# Designing a minibinder against a universal stress protein

The target is a universal stress protein from Gammaproteobacteria.

Target sequence: MSESDDLPPLLLCLDLEAGSRELACEAARYAARCHMPVRVVHVLQSPLDRRDRAGRLERLQALCHKLLPEVPETHIHLEEGVPEECIVAVAEHYSTGPILLGRRRRQTVERIYVGSTTSAVISLAQRPVLVIPLPVDHP

Starting binder: SNNIKYWAEEFNEEKELEITIIKDGKRSVARITKDQLKAVLDNGDFKGVDIDVDIDDLKEAIESFKPFLRVLLEDD

Predicted structure:
């Protein structure tokens, strides 16, 4: 595959909470139809998450293996820190295309339905951001 | 510098795509139904689109999202 002719990768941002599988499926669909590579980022924000880095990485890799089989391990990024800063840093470092984020419908509708991470990414990013509304919990 | 940023939220509860444009600190929003989006992507036809933004800025924003917008129309 040609490096100079490839579209910039879609940057998929996963928090590994409810809705993450749906978002990964949407990213896979977009990437396939648009012929775009995908990079995935998950950010370990809390001290508890950081203490279970290996478990979090395992869950992230398992999800990507199942739902994003074309994404190589080198395109799966596990970062530690402030989510919006990490996401933008990964996007800049790898010169990604659009950043893909999910938004949950629950209780965030009351005027600030765009979570603080999404708002901060939009403010900091120098590239398009696509926000996907996700069902909260529909088995 | 040119402070143009785009972001889009795919079809909300009202089945409208919302594209937000920030240019030189000013925020503008366009709301586009599925039928309107088809017309824009197929024919470049912005008839009826509810916007308060410069149409050329909206065209540029739509072009930056174009691959994703076509996927949104294809459902599933």
């Amino acid at each position: 595959m040609s490096e100079s002719d490839d579209l910039p990768p879609l940057l998929l941002c996963l928090d590994l909470e409810a809705g993450s599988r749906e978002l990964a499926c949407e990213a896979a669909r977009y990437a396939a139809r648009c012929h775009m590579p995908v990079r995935v980022v998950h950010v370990l924000q809390s001290p508890l998450d950081r203490r279970d880095r290996a478990g979090r990485l395992e869950r992230l890799q398992a999800l990507c293996h199942k739902l994003l089989p074309e994404v190589p391990e080198t395109h799966i990024h596990l970062e530690e820190g402030v989510p919006e800063e990490c996401i933008v840093a990964v996007a800049e470092h790898y010169s990604t295309g659009p950043i893909l984020l999910g938004r949950r419908r629950r209780q965030t509708v009351e005027r600030i339905y765009v979570g603080s991470t999404t708002s901060a990414v939009i403010s900091l990013a120098q590239r398009p951001v696509l926000v996907i509304p996700l069902p909260v919990d529909h088995p | 510098s040119n402070n143009i940023k785009y972001w889009a939220e795919e079809f909300n509860e009202e089945k409208e795509l919302e594209i937000t444009i920030i240019k030189d600190g000013k925020r503008s929003v366009a709301r586009i139904t599925k039928d309107q989006l088809k017309a824009v992507l197929d024919n470049g036809d912005f008839k009826g689109v509810d916007i308060d933004v410069d149409i050329d800025d909206l065209k540029e924003a739509i072009e930056s999202f174009k691959p994703f917008l076509r996927v949104l129309l294809e459902d599933d």

All structures and binding outcomes here are computed predictions, not laboratory measurements.

## Step 1: F11L

Q: What does a smaller hydrophobic residue do in the loop after the binder's first strand?

A: F11L ties with the starting design in silico. F11 only grazes target P133, and the variant has no reliable pose to examine. The start remains the incumbent, the best design so far.

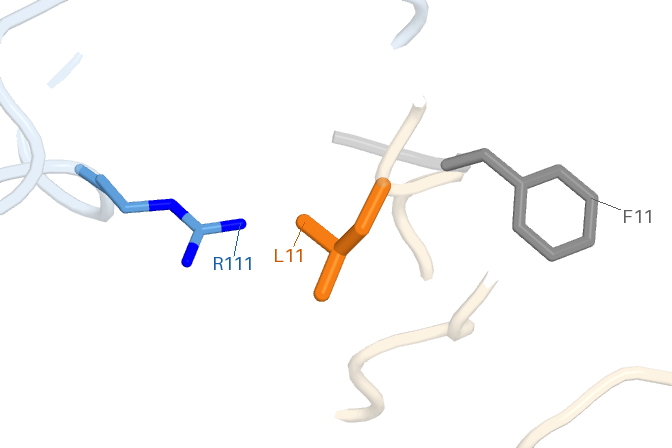
F11L near target R111, with the old side chain gray, the new one orange and target residues blue. The close-ups each come from a single predicted structure, whose polar contacts are dashed; the discussion ignores those that don't recur across predictions.

## Step 2: K5V and D76Q

Q: What about valine in the first strand and glutamine at the binder's tail?

A: The pair scores level in silico and is dropped. K5 hydrogen-bonds to the backbone of target S123, while D76 has no lasting contact. Valine's side chain cannot make that bond, but the new pose is too uncertain to interpret.

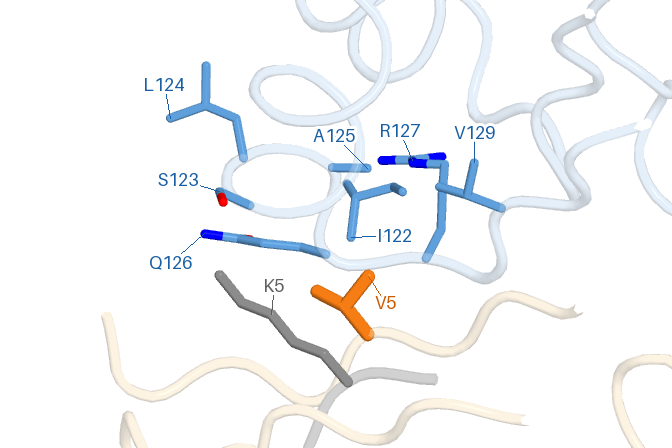
K5V beside target I122 through R127 and V129.

## Step 3: K5Q and S64I

Q: How does glutamine at position 5 fare with isoleucine in the second helix?

A: It is another draw in silico, so the incumbent stays. Q5 hydrogen-bonds to the backbone of target I122 instead of S123. I64 rests against target P128, which serine only brushes, yet the added contact brings no net gain.

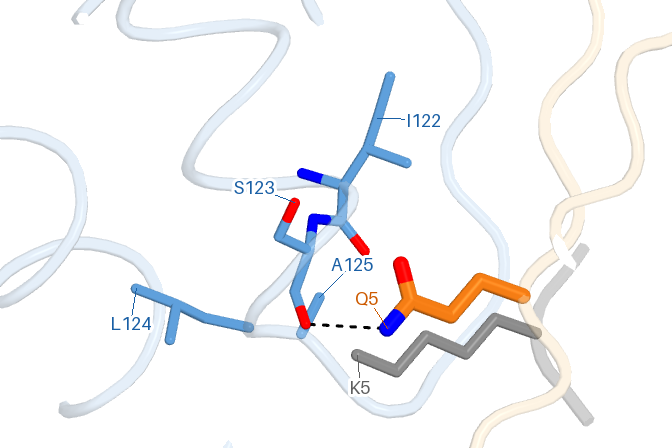
K5Q with target I122, S123, L124 and A125.

## Step 4: W7F and E10V

Q: What follows from a smaller ring in the first strand and valine just beyond it?

A: Performance in silico is about unchanged, and neither replacement is kept. F7 covers target I122 and V129 as tryptophan does. V10 retains the backbone hydrogen bond to target V131, shedding both a bond to Y30 and an unfavorable approach to the like-charged E26. Those effects may cancel.

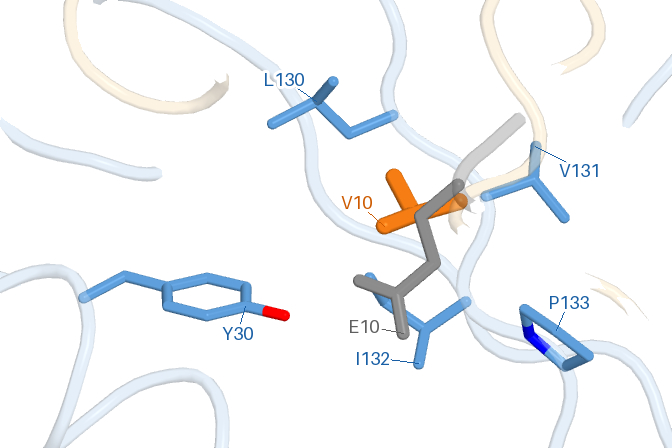
E10V among target Y30 and L130 through P133.

## Step 5: A8P and D76K

Q: What happens with proline in the first strand and lysine at the tail?

A: The variant underperforms in silico and is discarded. A8 pairs with target V129 and V131 through backbone hydrogen bonds, whereas D76 has no steady partner. Proline lacks the amide hydrogen that such pairing uses, making it the likelier culprit, though no dependable pose confirms this.

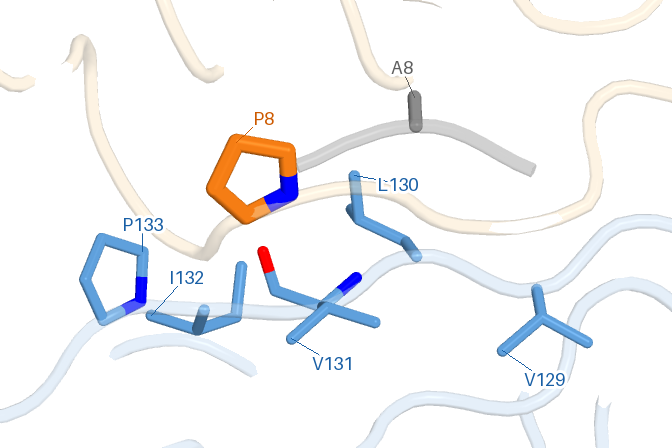
A8P, overlaid on the earlier pose, beside target V129 through P133.

## Step 6: Y6F, W7M and A8G

Q: How does the first strand respond to three neighboring replacements?

A: This trio underperforms in silico and is set aside. In the incumbent, Y6 and A8 pair with the target's strand while W7 covers target I122 and V129. Glycine's flexibility could loosen that pairing, but the new pose is unresolved and the blame cannot be divided.

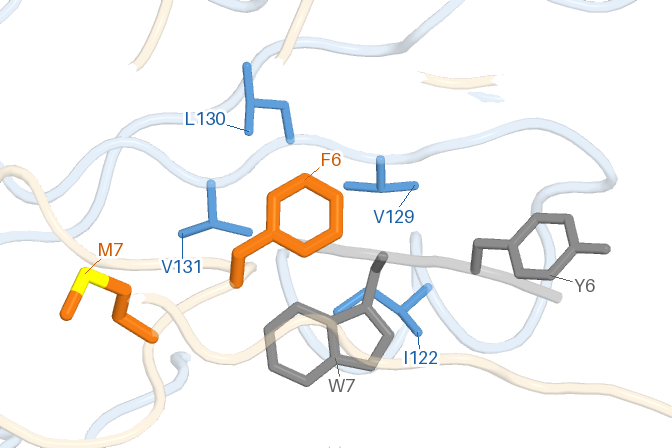
W7M and Y6F, overlaid on the earlier pose, near target I122, V129, L130 and V131.

## Step 7: F68H and V71G

Q: What do histidine and glycine do in the second helix?

A: They underperform in silico, leaving the incumbent in place. F68 fills a largely hydrophobic pocket of target L10, Y30, M36, P98 and L130, and V71 lies against Y30, R33 and C34. The variant's placement is uncertain, but a more polar ring and a missing side chain plausibly weaken this packing.

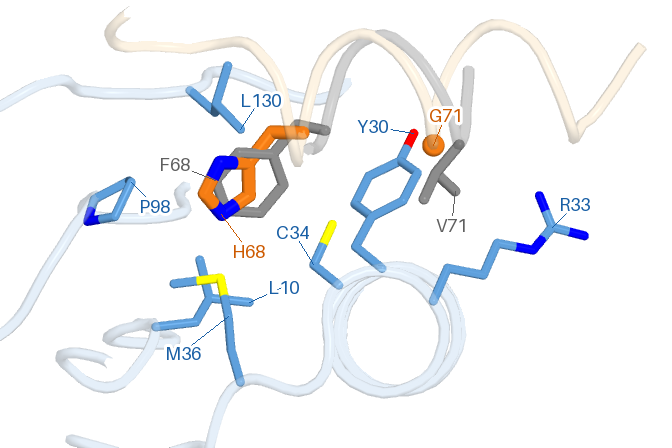
F68H and V71G facing target Y30, R33, C34, M36, P98 and L130.

## Step 8: K5R, F68L and L72I

Q: And arginine in the first strand, with two aliphatic replacements in the second helix?

A: The combination outperforms the start in silico and becomes the incumbent. R5 leans on target I122, where lysine bonds to S123. L68 keeps target Y30, P98 and L130 but gives up L10 and M36, while I72 stays on Y30. The pose shifts and binder F65 reaches target L130, so the benefit may lie in how the helix settles. No replacement can claim it alone.

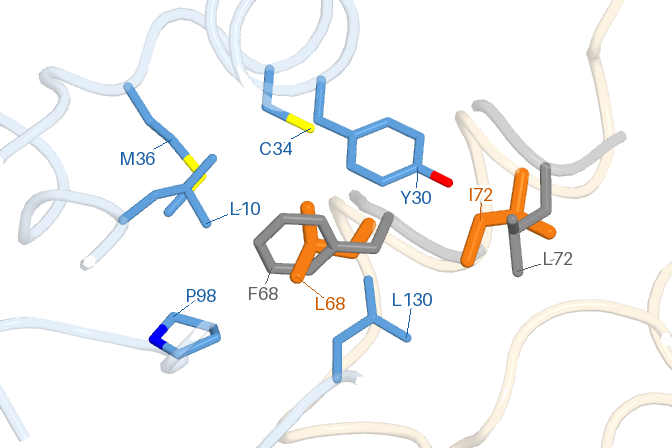
F68L and L72I near target L10, Y30, C34, M36, P98 and L130.

## Step 9: E16I and D75G

Q: What comes of removing two acidic loop residues?

A: The result outperforms the incumbent in silico, and both replacements carry forward. Position 16 has no regular target contact either way. G75 forfeits aspartate's salt bridge to target R29. Elsewhere, binder E9 gains packing against target R103 and binder P67 leaves C34. These contacts do not clearly explain the improvement.

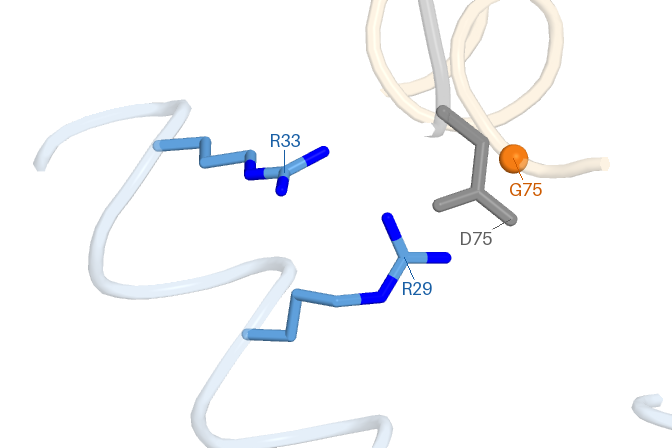
D75G near target R29 and R33.

## Step 10: Y6K, F11R and G75D

Q: What if positions 6 and 11 turn basic and aspartate returns to 75?

A: The design underperforms badly in silico and is rejected. In the incumbent, Y6 lightly touches target R127, P128 and V129, F11 skims P133, and G75 skims R29. The variant sits differently, with none of the new residues holding the target. Added positive charge may suit this arginine-bearing surface poorly.

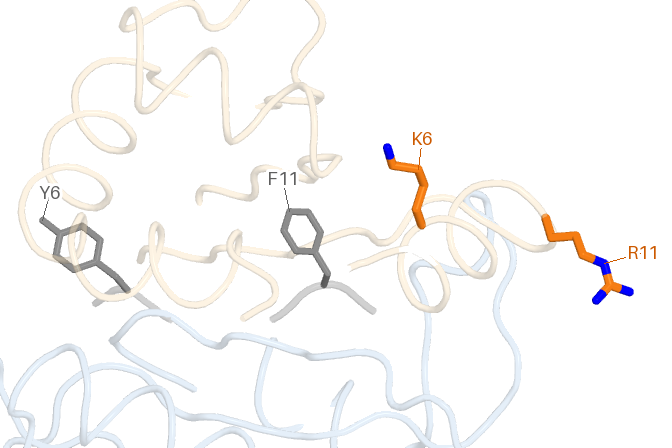
Y6K and F11R, with the old binder overlaid on the new pose and no target residue close enough to draw.

## Step 11: W7A

Q: What does trimming the first strand's tryptophan to alanine do?

A: On its own, W7A outperforms the incumbent in silico and is adopted. A7 still meets target I122 but no longer V129, and binder E13 gains contact with target R105. The large ring is evidently dispensable, and removing it may let the strand and following loop settle more comfortably.

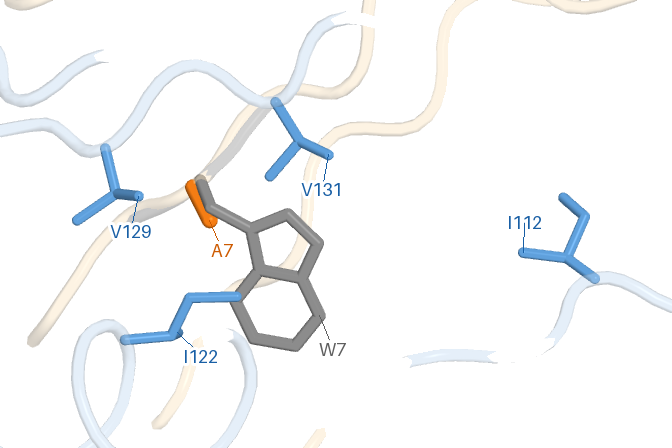
W7A among target I112, I122, V129 and V131.

## Step 12: Y6K and E14D

Q: How does lysine at position 6 do alongside a shorter loop acid?

A: This pair underperforms by a wide margin in silico, so the incumbent holds. The pose changes, and position 6 loses its backbone pairing with target V129. Position 14 engages the target in neither form. Y6K is shared with step 10, which makes it the main suspect, although it is never tested alone.

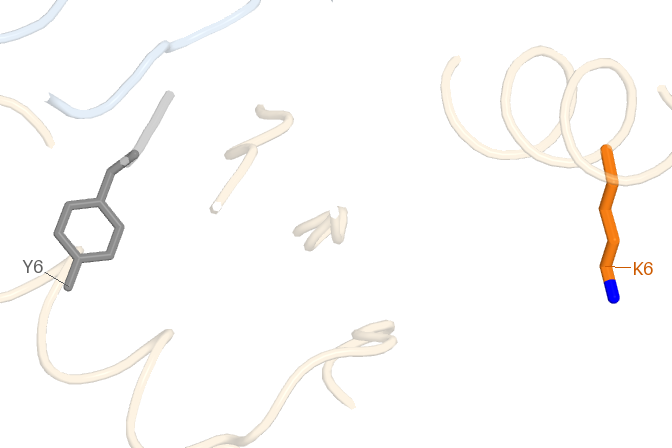
Y6K, with the old binder overlaid on the new pose and no target residue within drawing range.

## Step 13: N12D

Q: What about exchanging an amide for an acid in the loop after the first strand?

A: N12D underperforms in silico and is not kept. Asparagine's faint contact with target P133 disappears, as does binder E13's contact with target R105. Another negative charge in this acidic loop may alter its shape.

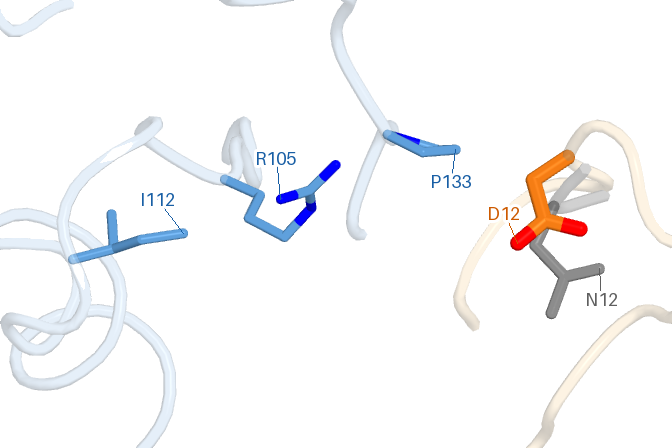
N12D near target R105, I112 and P133.

## Step 14: I22Y and L68Q

Q: How do tyrosine in the second strand and glutamine in the second helix fare?

A: They underperform sharply in silico and are abandoned. I22 lies at the fringe of target I122 and S123, while L68 nestles against Y30 and P98. No trustworthy pose emerges. A polar amide probably suits the hydrophobic pocket poorly, though the bulkier tyrosine could contribute.

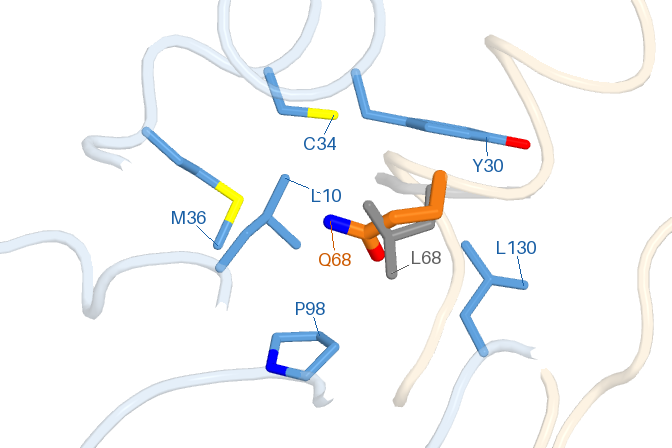
L68Q at the pocket of target L10, Y30, C34, M36, P98 and L130.

## Step 15: E10P and V40I

Q: What happens with proline just past the first strand and isoleucine in the first helix?

A: Together they outperform the incumbent in silico and replace it. E10 has a salt bridge to target R29 and hydrogen bonds to Y30 and V131, but sits near the negative E26. P10 trades all this for nonpolar contact with target L130 and I132, and binder I72 also reaches L130. Position 40 stays off the interface. Proline may help by combining relief from repulsion with packing that valine does not supply in step 4, though V40I could matter too.

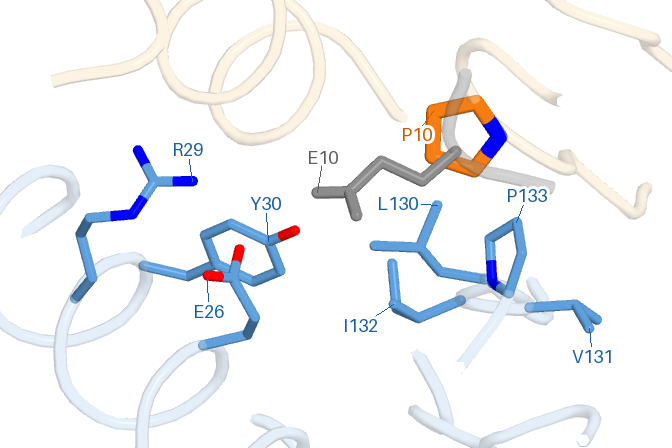
E10P among target E26, R29, Y30 and L130 through P133.

## Step 16: K15G and D52T

Q: What follows when two other loop residues lose their charges?

A: The variant outperforms in silico and takes over as incumbent. Neither position holds the target before or after. Binder E9 moves from target P133 to Y113, while binder E13 and I72 lose R105 and L130, respectively. Any benefit seems indirect, and the contacts leave it unexplained.

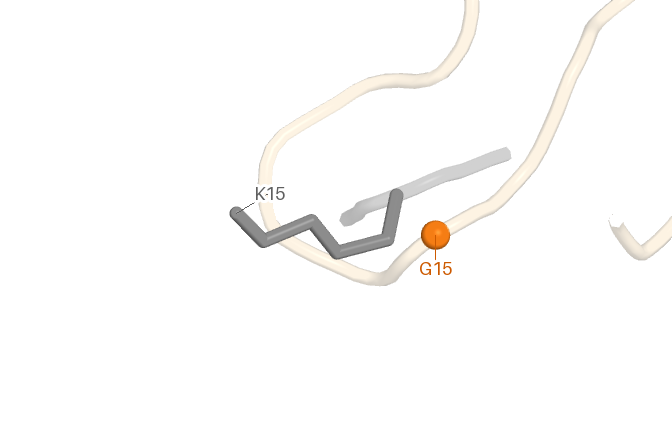
K15G, with no target residue near enough to show.

## Step 17: A8R, E9Y and L68M

Q: What about larger residues in the first strand, plus methionine in the second helix?

A: The set underperforms heavily in silico and goes no further. In the incumbent, A8 pairs with the target's strand, E9 forms a salt bridge to target R103 and a hydrogen bond to Y113, and L68 occupies the pocket. Tyrosine cannot supply that salt bridge and arginine may crowd the strand, but without a credible pose the cause remains open.

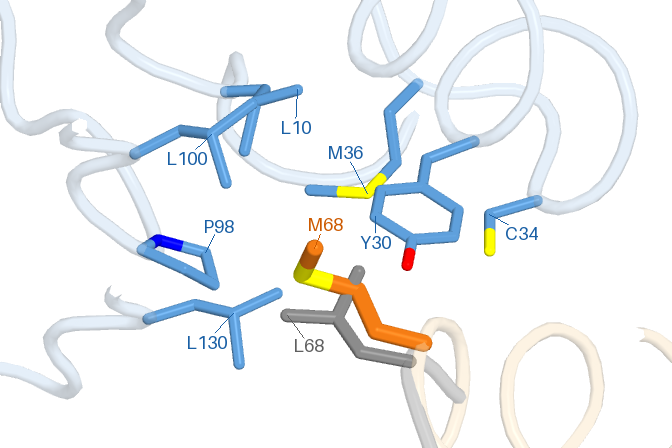
L68M near target L10, Y30, C34, M36, P98, L100 and L130.

## Step 18: L68F and I72P

Q: What if phenylalanine returns to 68 with proline a helical turn away?

A: In silico the pair underperforms, and the incumbent stands. F68 adds target L10, C34 and M36 but loses L130, while P72 still touches Y30. Binder E9 swaps target Y113 for P133, and binder E13 gains R103 and R105. Broader contact does not rescue the design, perhaps because proline distorts the helix.

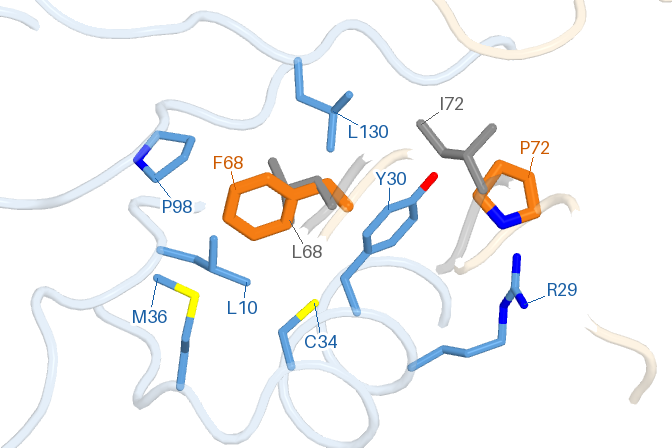
L68F and I72P near target L10, R29, Y30, C34, M36, P98 and L130.

## Step 19: A7L and L68W

Q: How does extra bulk in both the first strand and second helix play out?

A: It underperforms severely in silico, and neither replacement is retained. L7 reaches target V131 as well as I122, while W68 keeps Y30 and L130 but loses P98. Binder R5 lets go of target S123, and binder E9 loses its packing on Y113. The larger side chains may pry the binder out of position.

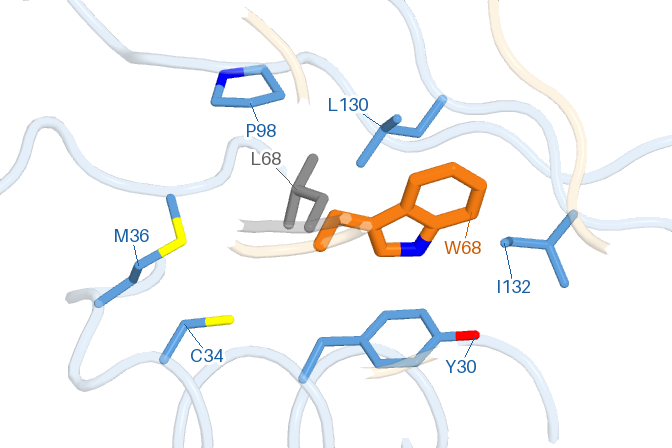
W68 replacing L68 among target Y30, C34, M36, P98, L130 and I132.

## The final design

The best design comes from step 16 and carries K5R, W7A, E10P, K15G, E16I, V40I, D52T, F68L, L72I and D75G. It far outperforms the start in silico, with a confidently modelled interface.

Final binder: SNNIRYAAEPFNEEGILEITIIKDGKRSVARITKDQLKAILDNGDFKGVDITVDIDDLKEAIESFKPLLRVILEGD

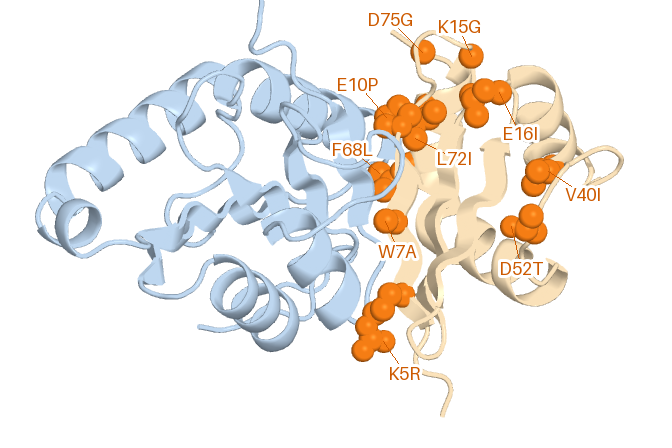
The final complex, with the target pale blue, the binder pale orange and side chains that differ from the start as orange spheres.

## What this target wants

The predictions favor a binder strand that pairs with target V129 and V131 through the backbones of Y6 and A8. Around these, they favor arginine at 5 bonding to the backbone of target S123 and A125, a small residue at 7 against I122, an acid at 9 for R103 and Y113, and proline at 10 against L130 and I132.

On the second helix, they favor nonpolar side chains: F65 over target P128, V129 and L130, a medium-sized leucine at 68 among Y30, P98 and L130, and V71 and I72 on Y30. At the edges of the final model, binder E74 forms a salt bridge with target R33, and binder R27 hydrogen-bonds to S119.

The predictions disfavor aspartate at 12. They also argue against lysine at 6, proline, glycine or arginine at 8, polar residues or tryptophan at 68, and glycine at 71 or proline at 72, although those warnings all come from combined replacements.